# Substitutions in an antibody Fv directed at a SnoaL-like protein

The target is a bacterial SnoaL-like domain-containing protein.

Target sequence (residues cited without a prefix): MPSHSRDLVQHAWKEFASHDADRIAAVFTEDAEWLAPPGNATALALDCPSHLIGRQAIARFLAEDFPRLFVRDVTVTFHGFHADGDRVVVEETMTATLADGKHYANDYCLVFHLRDGLIHRVREYLDTARGHHMIFGSTA

Starting Fv (heavy chain H: and light chain L:, each numbered sequentially): VH: QVQLVQSGAEVKKPGASVKVSCKAFGYIDIDRKMHWVRQAPGQGLEWVGWIILLNGVTRYAQKFQGRVTMTRDTSISTAYMELSRLRSDDTAVYYCARRSNDPTIKGLHYWGQGTMVTVSS VL: DIQMTQSPSSVSASVGDRVTIACQASQSVRSFLNWYQQRPGKAPQLLIYKANNLLSGVPSRFSGSGSGTDFTLTINSLQPEDFATYYCQQYYALPLTFGGGTKLEIK

This is the structural model for those sequences.
């Protein structure tokens, strides 16, 4: 029997891809948080926090900031949606074209915590070394 | 409250190099960028590049690529910009600048006093 | 590179006047635009960020508007301290680029 939590996260992912701040905000609780690794290359490149607090900050990041770095050909390949109660773990590979024209590919693990049918917290894990290399390169 | 203090004026001959320093006083978020912006006498503002203080990653405007090097020493809260193979049209005031620690304010809020670099024979 | 064109390059005005300064981008920068004031011999000072957000401590007679390619800085009821050069600056894409400046002079 499919988990209700899994279905909610699958729906939310479609909204993330919309680049529509209102649609994105609607899947989060008002006080939701998104926790990415401190000092991750995406946050550094975009001049954005790695810890986003509140659904409006999350929505602005996904709708306005993310597309400034990952400018086209954004593709997410899912490897798993693992639900246990109000937790959903998503395994995925994202590929994209970066603002400088280079190819980006990285592997992600995201842990979603649901509250009252909405996303209350996202913990994002990724290969930060590969992220740094692909966004900034090995030399400046 | 942040204050940026730059090194003093420099007079250089064509072909030489100059290294300008920018020391930060007060709390700065080293995850963010230190920008360098120049202004030739009577002219507008021109972005030279930035350095991420935490990891030393740089980006330069294309016209300076190959001639500019930005570095930092986080132990003394100081950023550096070195410009080589100087020409007379490099004569300008060089500013360091950075944004507020408030993540919603993206503009360059804090500016150094500027360093006049004069290139003349 | 995104080119930023300011107009006029200079304007003469009297204390109490309303002044508008235009800034046009060569391609859309959405709302990723800042305005700076620079007094003679001084470093630039941030006035407005993200097109229309007044920095704390900037007088309410300053306002910014626009999005995409066309932006405006407006100064209502000009004061003696407002005679300076004004620059727009986009931060949508690298390289960061400034407008050529608008010098506001006392009539």
């Amino acid at each position: 029997m499919p988990s209700h939590s899994r279905d909610l996260v699958q729906h939310a992912w479609k909204e993330f891809a919309s680049h529509d701040a209102d649609r994105i905000a609607a899947v989060f609780t008002e006080d939701a948080e998104w926790l990415a690794p401190p000092g991750n290359a995406t946050a550094l490149a975009l001049d954005c926090p790695s810890h986003l607090i509140g659904r409006q900050a999350i929505a602005r990041f996904l709708a306005e900031d993310f597309p400034r770095l990952f400018v086209r050909d954004v593709t997410v390949t899912f490897h798993g949606f693992h639900a246990d109660g109000d937790r959903v773990v998503v395994e995925e590979t994202m590929t994209a074209t970066l603002a400088d024209g280079k190819h980006y590919a990285n592997d992600y693990c995201l842990v979603f915590h649901l509250r009252d049918g909405l996303i209350h917290r996202v913990r994002e894990y990724l290969d930060t070394a590969r992220g740094h290399h692909m966004i900034f390169g090995s030399t400046a | 409250q942040v204050q940026l203090v730059q090194s003093g004026a420099e007079v250089k001959k064509p072909g030489a190099s100059v290294k300008v320093s920018c020391k930060a006083f007060g709390y700065i978020d080293i995850d963010r960028k230190m920008h360098w912006v120049r202004q030739a006498p009577g002219q507008g503002l021109e972005w030279v590049g930035w350095i991420i203080l935490l990891n030393g990653v740089t980006r330069y405007a294309q016209k300076f690529q190959g001639r500019v090097t930005m570095t930092r020493d986080t132990s003394i809260s100081t950023a550096y910009m070195e410009l080589s193979r100087l020409r007379s049209d490099d004569t300008a005031v060089y500013y360091c600048a950075r944004r507020s620690n408030d993540p919603t304010i993206k503009g360059l809020h804090y500016w150094g006093q500027g360093t006049m670099v004069t290139v003349s024979s | 590179d995104i080119q930023m064109t300011q107009s006029p390059s200079s304007v003469s005005a009297s204390v109490g006047d309303r002044v508008t300064i235009a800034c046009q981008a060569s391609q859309s920068v959405r709302s990723f635009l800042n305005w700076y004031q620079q007094r003679p011999g001084k470093a630039p000072q941030l006035l407005i960020y993200k097109a229309n957000n007044l920095l704390s401590g900037v007088p309410s007679r300053f306002s910014g508007s626009g999005s995409g390619t066309d932006f405006t800085l407006t100064i209502n009821s000009l004061q003696p301290e407002d005679f300076a050069t004004y620059y727009c600056q986009q931060y949508y894409a690298l390289p960061l680029t400034f407008g050529g400046g608008t010098k506001l002079e006392i009539k």

All structures and binding outcomes described here are predicted rather than measured.

## Step 1: H:Arg59→Lys

H:Arg59→Lys is predicted to leave the Fv binding about as tightly as before. In CDR-H2, the arginine hydrogen-bonds to the Ile135 backbone and rests against Phe136, whereas lysine only grazes Asp100. A new hydrogen bond from L:Arg30 to the Ala63 backbone may offset the loss. The starting design remains the current lead.

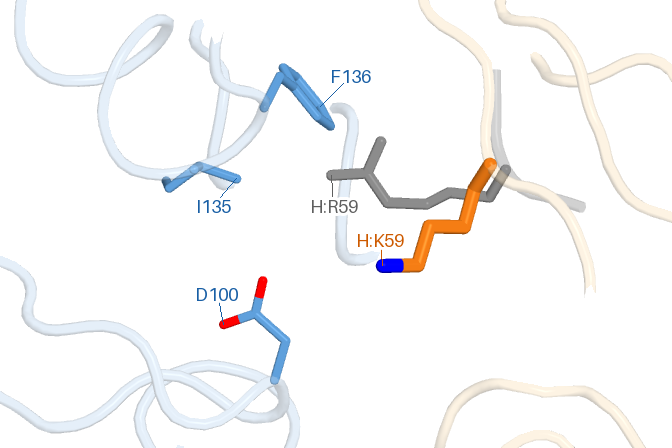
H:Arg59→Lys, with the old side chain in gray, the new one in orange, and target residues Asp100, Ile135 and Phe136 in blue. Here and below, any dashes link polar atoms that lie close in one sampled model; the description keeps to bonds found in a majority of the models.

## Step 2: H:Asp31→Met and H:Arg32→Glu

Swapped into the current lead, H:Asp31→Met and H:Arg32→Glu severely impair predicted binding. In the lead's CDR-H1, H:Asp31 lies against Leu44 and H:Arg32 forms a salt bridge with Asp47. The variant cannot be placed reliably on the target and is dropped. Repulsion between the new glutamate and Asp47 is a plausible cause, although neither substitution is tested alone.

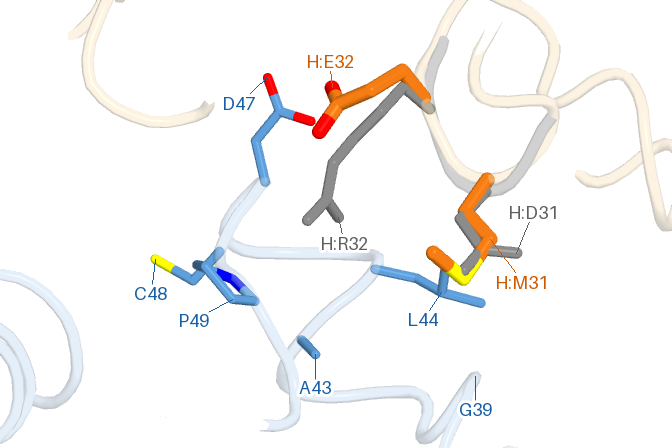
H:Asp31→Met and H:Arg32→Glu, overlaid on the lead's pose near Leu44, Asp47 and Cys48.

## Step 3: H:Lys33→Met and H:Arg99→Asn

The variant with H:Lys33→Met and H:Arg99→Asn loses much of its predicted affinity. Both original residues form salt bridges with Asp47 and hydrogen-bond to the target backbone, H:Lys33 at Leu44 and Ala45, and H:Arg99 at Asp47. No dependable binding mode emerges, perhaps because two positive partners of Asp47 disappear at once. The lead is unchanged.

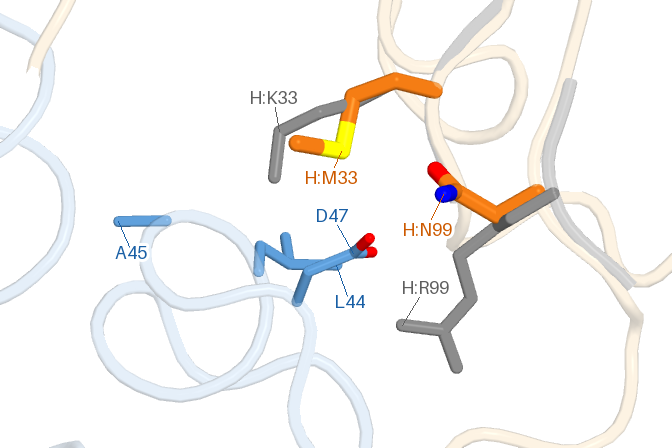
H:Lys33→Met and H:Arg99→Asn, overlaid on the lead's pose with Leu44, Ala45 and Asp47.

## Step 4: H:Lys33→Ala and H:Ile52→Phe

Together, H:Lys33→Ala and H:Ile52→Phe are expected to leave the Fv binding far less tightly. Alanine cannot supply the lysine's polar contacts, and phenylalanine may crowd the spot where H:Ile52 of CDR-H2 meets Leu44 and Phe136. The modelled complex is too uncertain to confirm either explanation, and the pair is set aside.

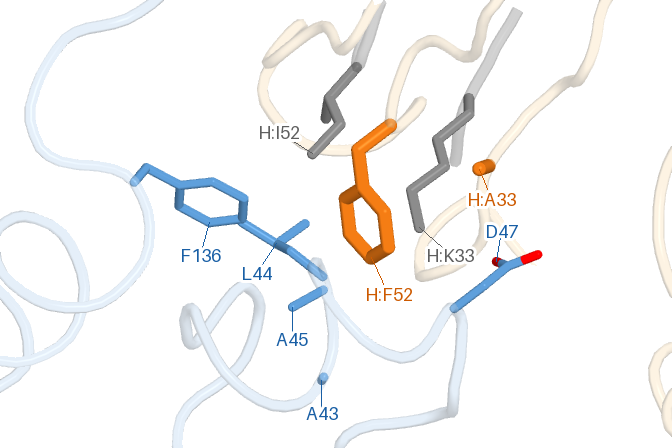
H:Lys33→Ala and H:Ile52→Phe with Leu44, Ala45, Asp47 and Phe136.

## Step 5: H:Lys33→Phe

Introduced alone into the current lead, H:Lys33→Phe sharply weakens predicted binding and is not kept. The variant has no well-defined position on the target. A rigid aromatic ring probably fits poorly where the flexible lysine reaches Asp47 and the backbone of Leu44 and Ala45.

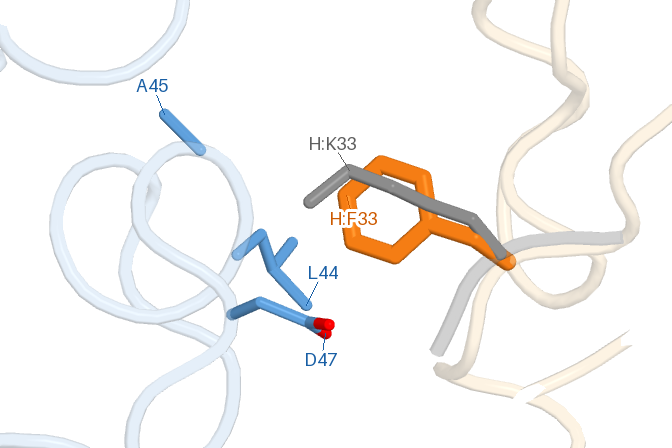
H:Lys33→Phe, overlaid on the lead's pose beside Leu44, Ala45 and Asp47.

## Step 6: H:Lys106→Tyr

The H:Lys106→Tyr variant gains predicted affinity. The lysine in CDR-H3 only brushes Asp47 and Cys48, while tyrosine hydrogen-bonds to Asp65. Its ring appears to hold a hydroxyl within reach of that carboxylate, giving a marginal position a definite partner. This variant becomes the current lead.

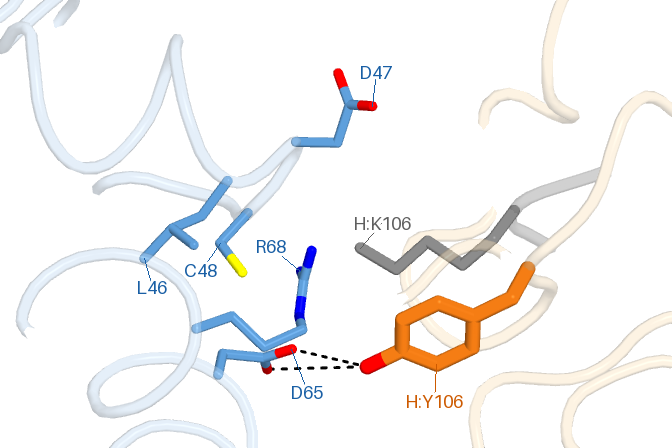
H:Lys106→Tyr with Asp47, Cys48, Asp65 and Arg68.

## Step 7: H:Pro103→Ala and L:Phe32→Lys

H:Pro103→Ala with L:Phe32→Lys is predicted to leave binding much weaker. In the lead, H:Pro103 of CDR-H3 sits against Pro49, and L:Phe32 of CDR-L1 lies on Glu64 and Arg68. The variant yields no trustworthy complex and is discarded. Alanine may loosen the loop and lysine may repel Arg68, but their effects cannot be separated.

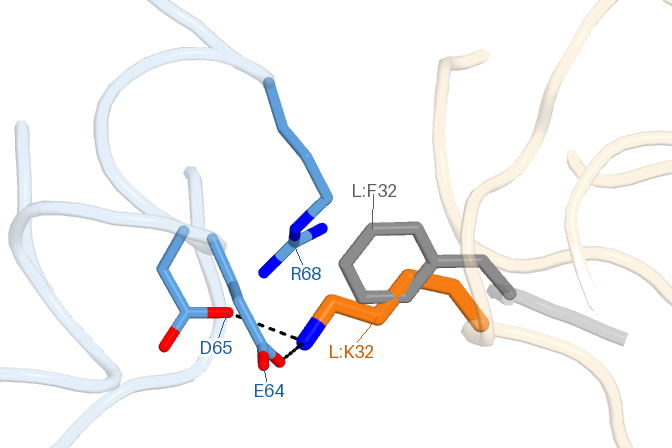
L:Phe32→Lys with Glu64, Asp65 and Arg68.

## Step 8: L:Phe32→Glu

Placed in the current lead, L:Phe32→Glu impairs computed binding and is not retained. Glutamate still touches Arg68 but gives up the contact with Glu64, and L:Tyr92 loses its packing against Arg68. With Glu64 and Asp65 nearby, this stretch of helix seems to suit a broad, neutral ring better than another acid.

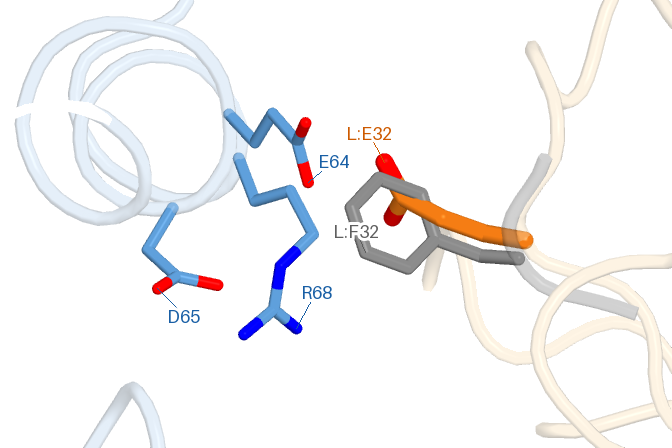
L:Phe32→Glu with Glu64, Asp65 and Arg68.

## Step 9: H:Tyr106→Arg and L:Tyr91→Arg

The variant carrying H:Tyr106→Arg and L:Tyr91→Arg roughly keeps its predicted affinity. H:Arg106 replaces the hydrogen bond to Asp65 with a salt bridge and also bonds to the Leu46 backbone. In CDR-L3, the hydrogen bond from L:Tyr91 to Asp47 disappears, while the backbones of L:Arg91 and L:Tyr92 bond to Arg68.

However, both new arginines sit near the like-charged Arg68, and H:Arg32 loses a hydrogen bond to the Asp47 backbone. Gains and costs may cancel, and the lead stands.

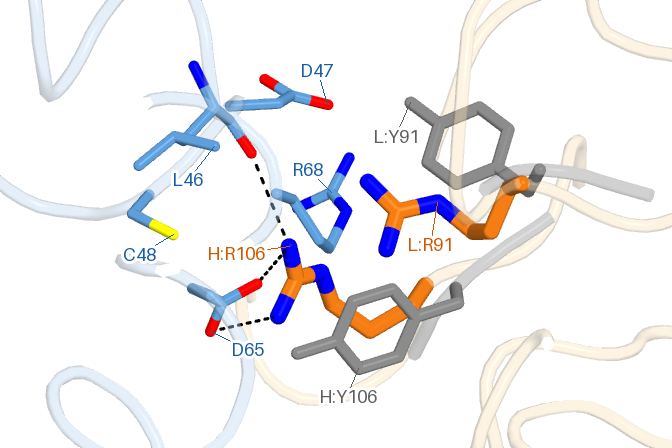
H:Tyr106→Arg and L:Tyr91→Arg with Leu46, Asp47, Asp65 and Arg68.

## Step 10: H:Ile52→Phe and H:Leu54→Tyr

H:Ile52→Phe and H:Leu54→Tyr are expected to leave the Fv binding much less tightly. Both original CDR-H2 residues contact Leu44. H:Phe52 keeps that contact but trades Phe136 for Gly39, and H:Tyr54 moves to Pro38.

The Fv shifts on the target: H:Asp31 leaves Leu44 to bond with Ser50, and H:Arg32 and H:Lys33 lose hydrogen bonds to the backbone of Asp47 and Ala45, respectively. The two rings together seem too bulky for this hydrophobic patch, and neither is kept.

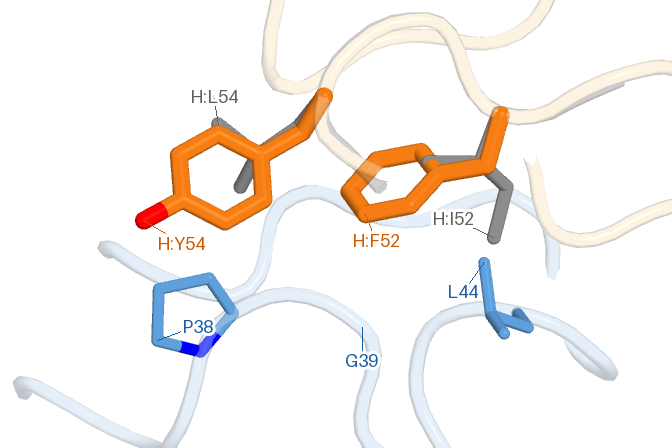
H:Ile52→Phe and H:Leu54→Tyr near Pro38, Gly39 and Leu44, with the lead overlaid on the variant's pose.

## Step 11: L:Tyr91→Glu

Swapped into the current lead, L:Tyr91→Glu boosts predicted binding. The residue exchanges its hydrogen bond to Asp47 for one between its own backbone and Arg68. H:Tyr106 also settles against Asp65, although H:Arg99 loses its salt bridge with Asp47. Arginine also made a backbone bond to Arg68 in step 9, so glutamate's advantage may lie in complementing that residue's charge. The substitution joins H:Tyr106 in the lead.

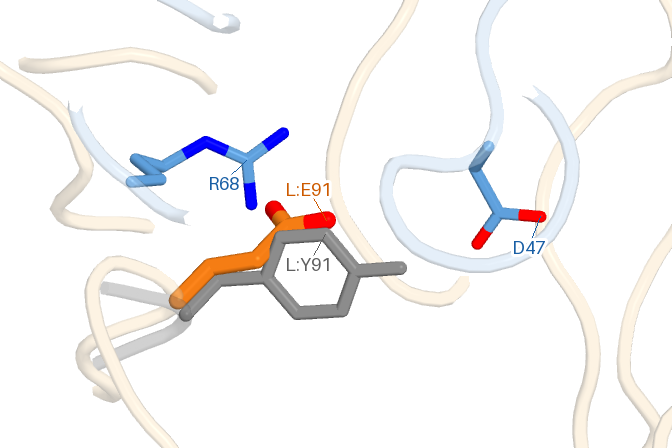
L:Tyr91→Glu with Asp47 and Arg68.

## Step 12: H:Lys33→Ile and L:Arg30→Val

The variant with H:Lys33→Ile and L:Arg30→Val keeps about the same computed affinity. Isoleucine gives up the lysine's salt bridge and its bonds to Leu44 and Ala45, but still touches Asp47 and bonds to it through its own backbone. In CDR-L1, L:Arg30 only skims Ala63 and Pro67, and valine finds no stable partner.

H:Arg32 gains a salt bridge with Asp47 and H:Thr104 meets Arg60, while H:Asp31 and H:Arg99 lose packing contacts. The lysine thus appears dispensable in this setting, possibly because H:Arg32 takes over the charge pairing. The lead does not change.

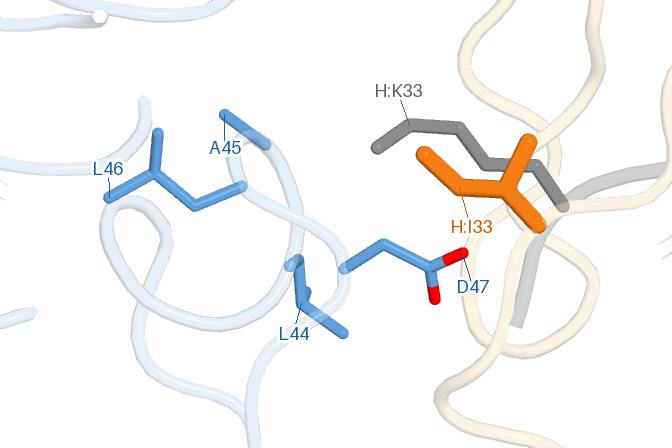
H:Lys33→Ile with Leu44, Ala45, Leu46 and Asp47.

## Step 13: L:Phe32→Gln

L:Phe32→Gln is predicted to leave binding far weaker. Like glutamate, glutamine retains Arg68 but loses Glu64. The L:Glu91 bond to Arg68 also goes, as does the packing of H:Tyr106 on Asp65 and of H:Lys33 on Asp47. New salt bridges from H:Arg32 and H:Arg99 to Asp47 do not compensate. The phenyl ring, which may help organize the surrounding contacts, stays in the lead.

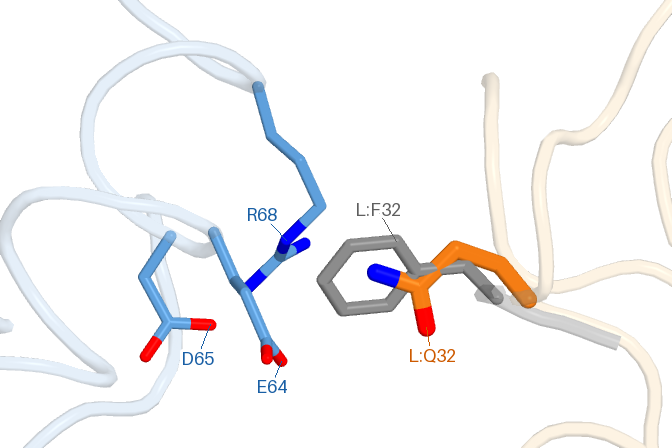
L:Phe32→Gln with Glu64, Asp65 and Arg68.

## Step 14: H:Leu54→Asp and L:Tyr92→His

Added to the current lead, H:Leu54→Asp and L:Tyr92→His greatly impair modelled binding. Aspartate loses the leucine's contact with Leu44, histidine scarcely reaches Arg68 where tyrosine lay against it, and H:Tyr106 loses its packing with Asp65. Reduced packing on both chains probably outweighs new polar contacts from H:Arg59 to Phe136 and H:Arg99 to Asp47. Each substitution's share is unknown, and both are dropped.

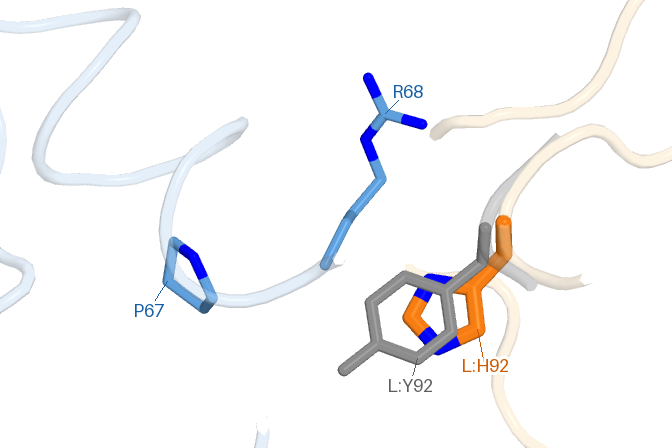
L:Tyr92→His with Pro67 and Arg68.

## Step 15: H:Asp31→Glu and H:Lys33→Gln

The variant with H:Asp31→Glu and H:Lys33→Gln gains predicted affinity. H:Glu31 stays against Leu44. H:Gln33 lacks the lysine's salt bridge, but preserves the hydrogen bonds to the Leu44 and Ala45 backbone and adds one from its own backbone to Asp47.

Between them, H:Arg32 gains a salt bridge with Asp47 and a hydrogen bond to the Cys48 backbone. A neutral amide may satisfy the target backbone while leaving Asp47 to the arginine, though neither substitution can be credited alone. Both enter the current lead.

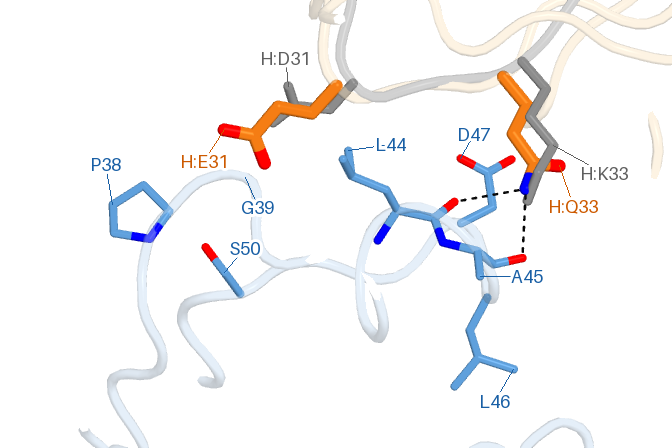
H:Asp31→Glu and H:Lys33→Gln with Leu44, Ala45, Leu46 and Asp47.

## Step 16: H:Arg99→Lys

H:Arg99→Lys is expected to leave the Fv binding about as tightly as the current lead. Lysine stays against Asp47 but loses the arginine's hydrogen bond to that residue's backbone, suggesting that this CDR-H3 bond contributes little here. The lead keeps its arginine.

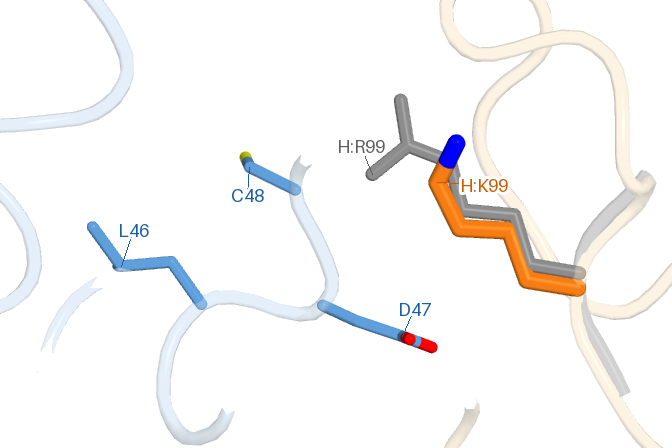
H:Arg99→Lys with Leu46, Asp47 and Cys48.

## Final design and target preferences

The best design is the lead from step 15, carrying H:Asp31→Glu, H:Lys33→Gln, H:Lys106→Tyr and L:Tyr91→Glu. Its predicted binding is far better than that of the starting Fv, and its interface is modelled with confidence.

Final Fv: VH: QVQLVQSGAEVKKPGASVKVSCKAFGYIDIERQMHWVRQAPGQGLEWVGWIILLNGVTRYAQKFQGRVTMTRDTSISTAYMELSRLRSDDTAVYYCARRSNDPTIYGLHYWGQGTMVTVSS VL: DIQMTQSPSSVSASVGDRVTIACQASQSVRSFLNWYQQRPGKAPQLLIYKANNLLSGVPSRFSGSGSGTDFTLTINSLQPEDFATYYCQQEYALPLTFGGGTKLEIK

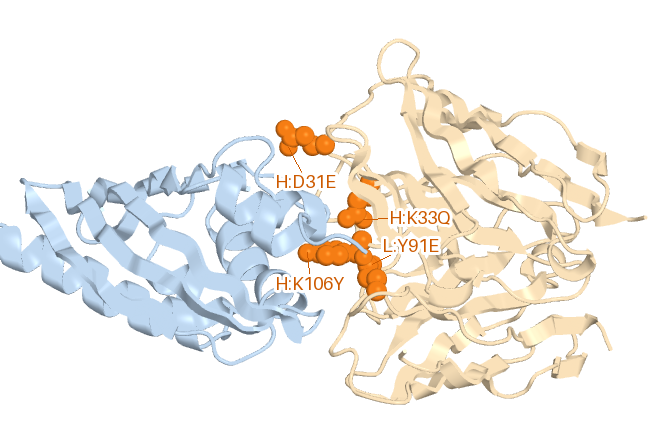
The final complex, with the target in pale blue, the Fv in pale orange, and side chains that differ from the start as orange spheres.

Along Leu44 to Cys48, the predictions favor hydrogen bonds to the target backbone and a positive partner for Asp47. H:Gln33 and H:Arg32 supply these alongside H:Glu31, and either arginine or lysine serves at H:99. Position H:33 need not be charged, but phenylalanine there is strongly disfavored.

On Leu44 and Phe136, they favor the aliphatic side chains of H:Ile52 and H:Leu54, with H:Val57 and H:Arg59 also covering Phe136. Variants with aromatic or acidic replacements at H:52 or H:54 fare poorly, although each carries two substitutions.

Along the helix from Arg60 to Arg68, they favor aromatic packing from L:Phe32 and probably L:Tyr92, a hydrogen-bond donor for Asp65 such as H:Tyr106, and an acid at L:91 near Arg68, while L:Lys50 pairs with Glu64. The clearest change to avoid on this face is replacing the L:Phe32 ring with a polar or charged side chain.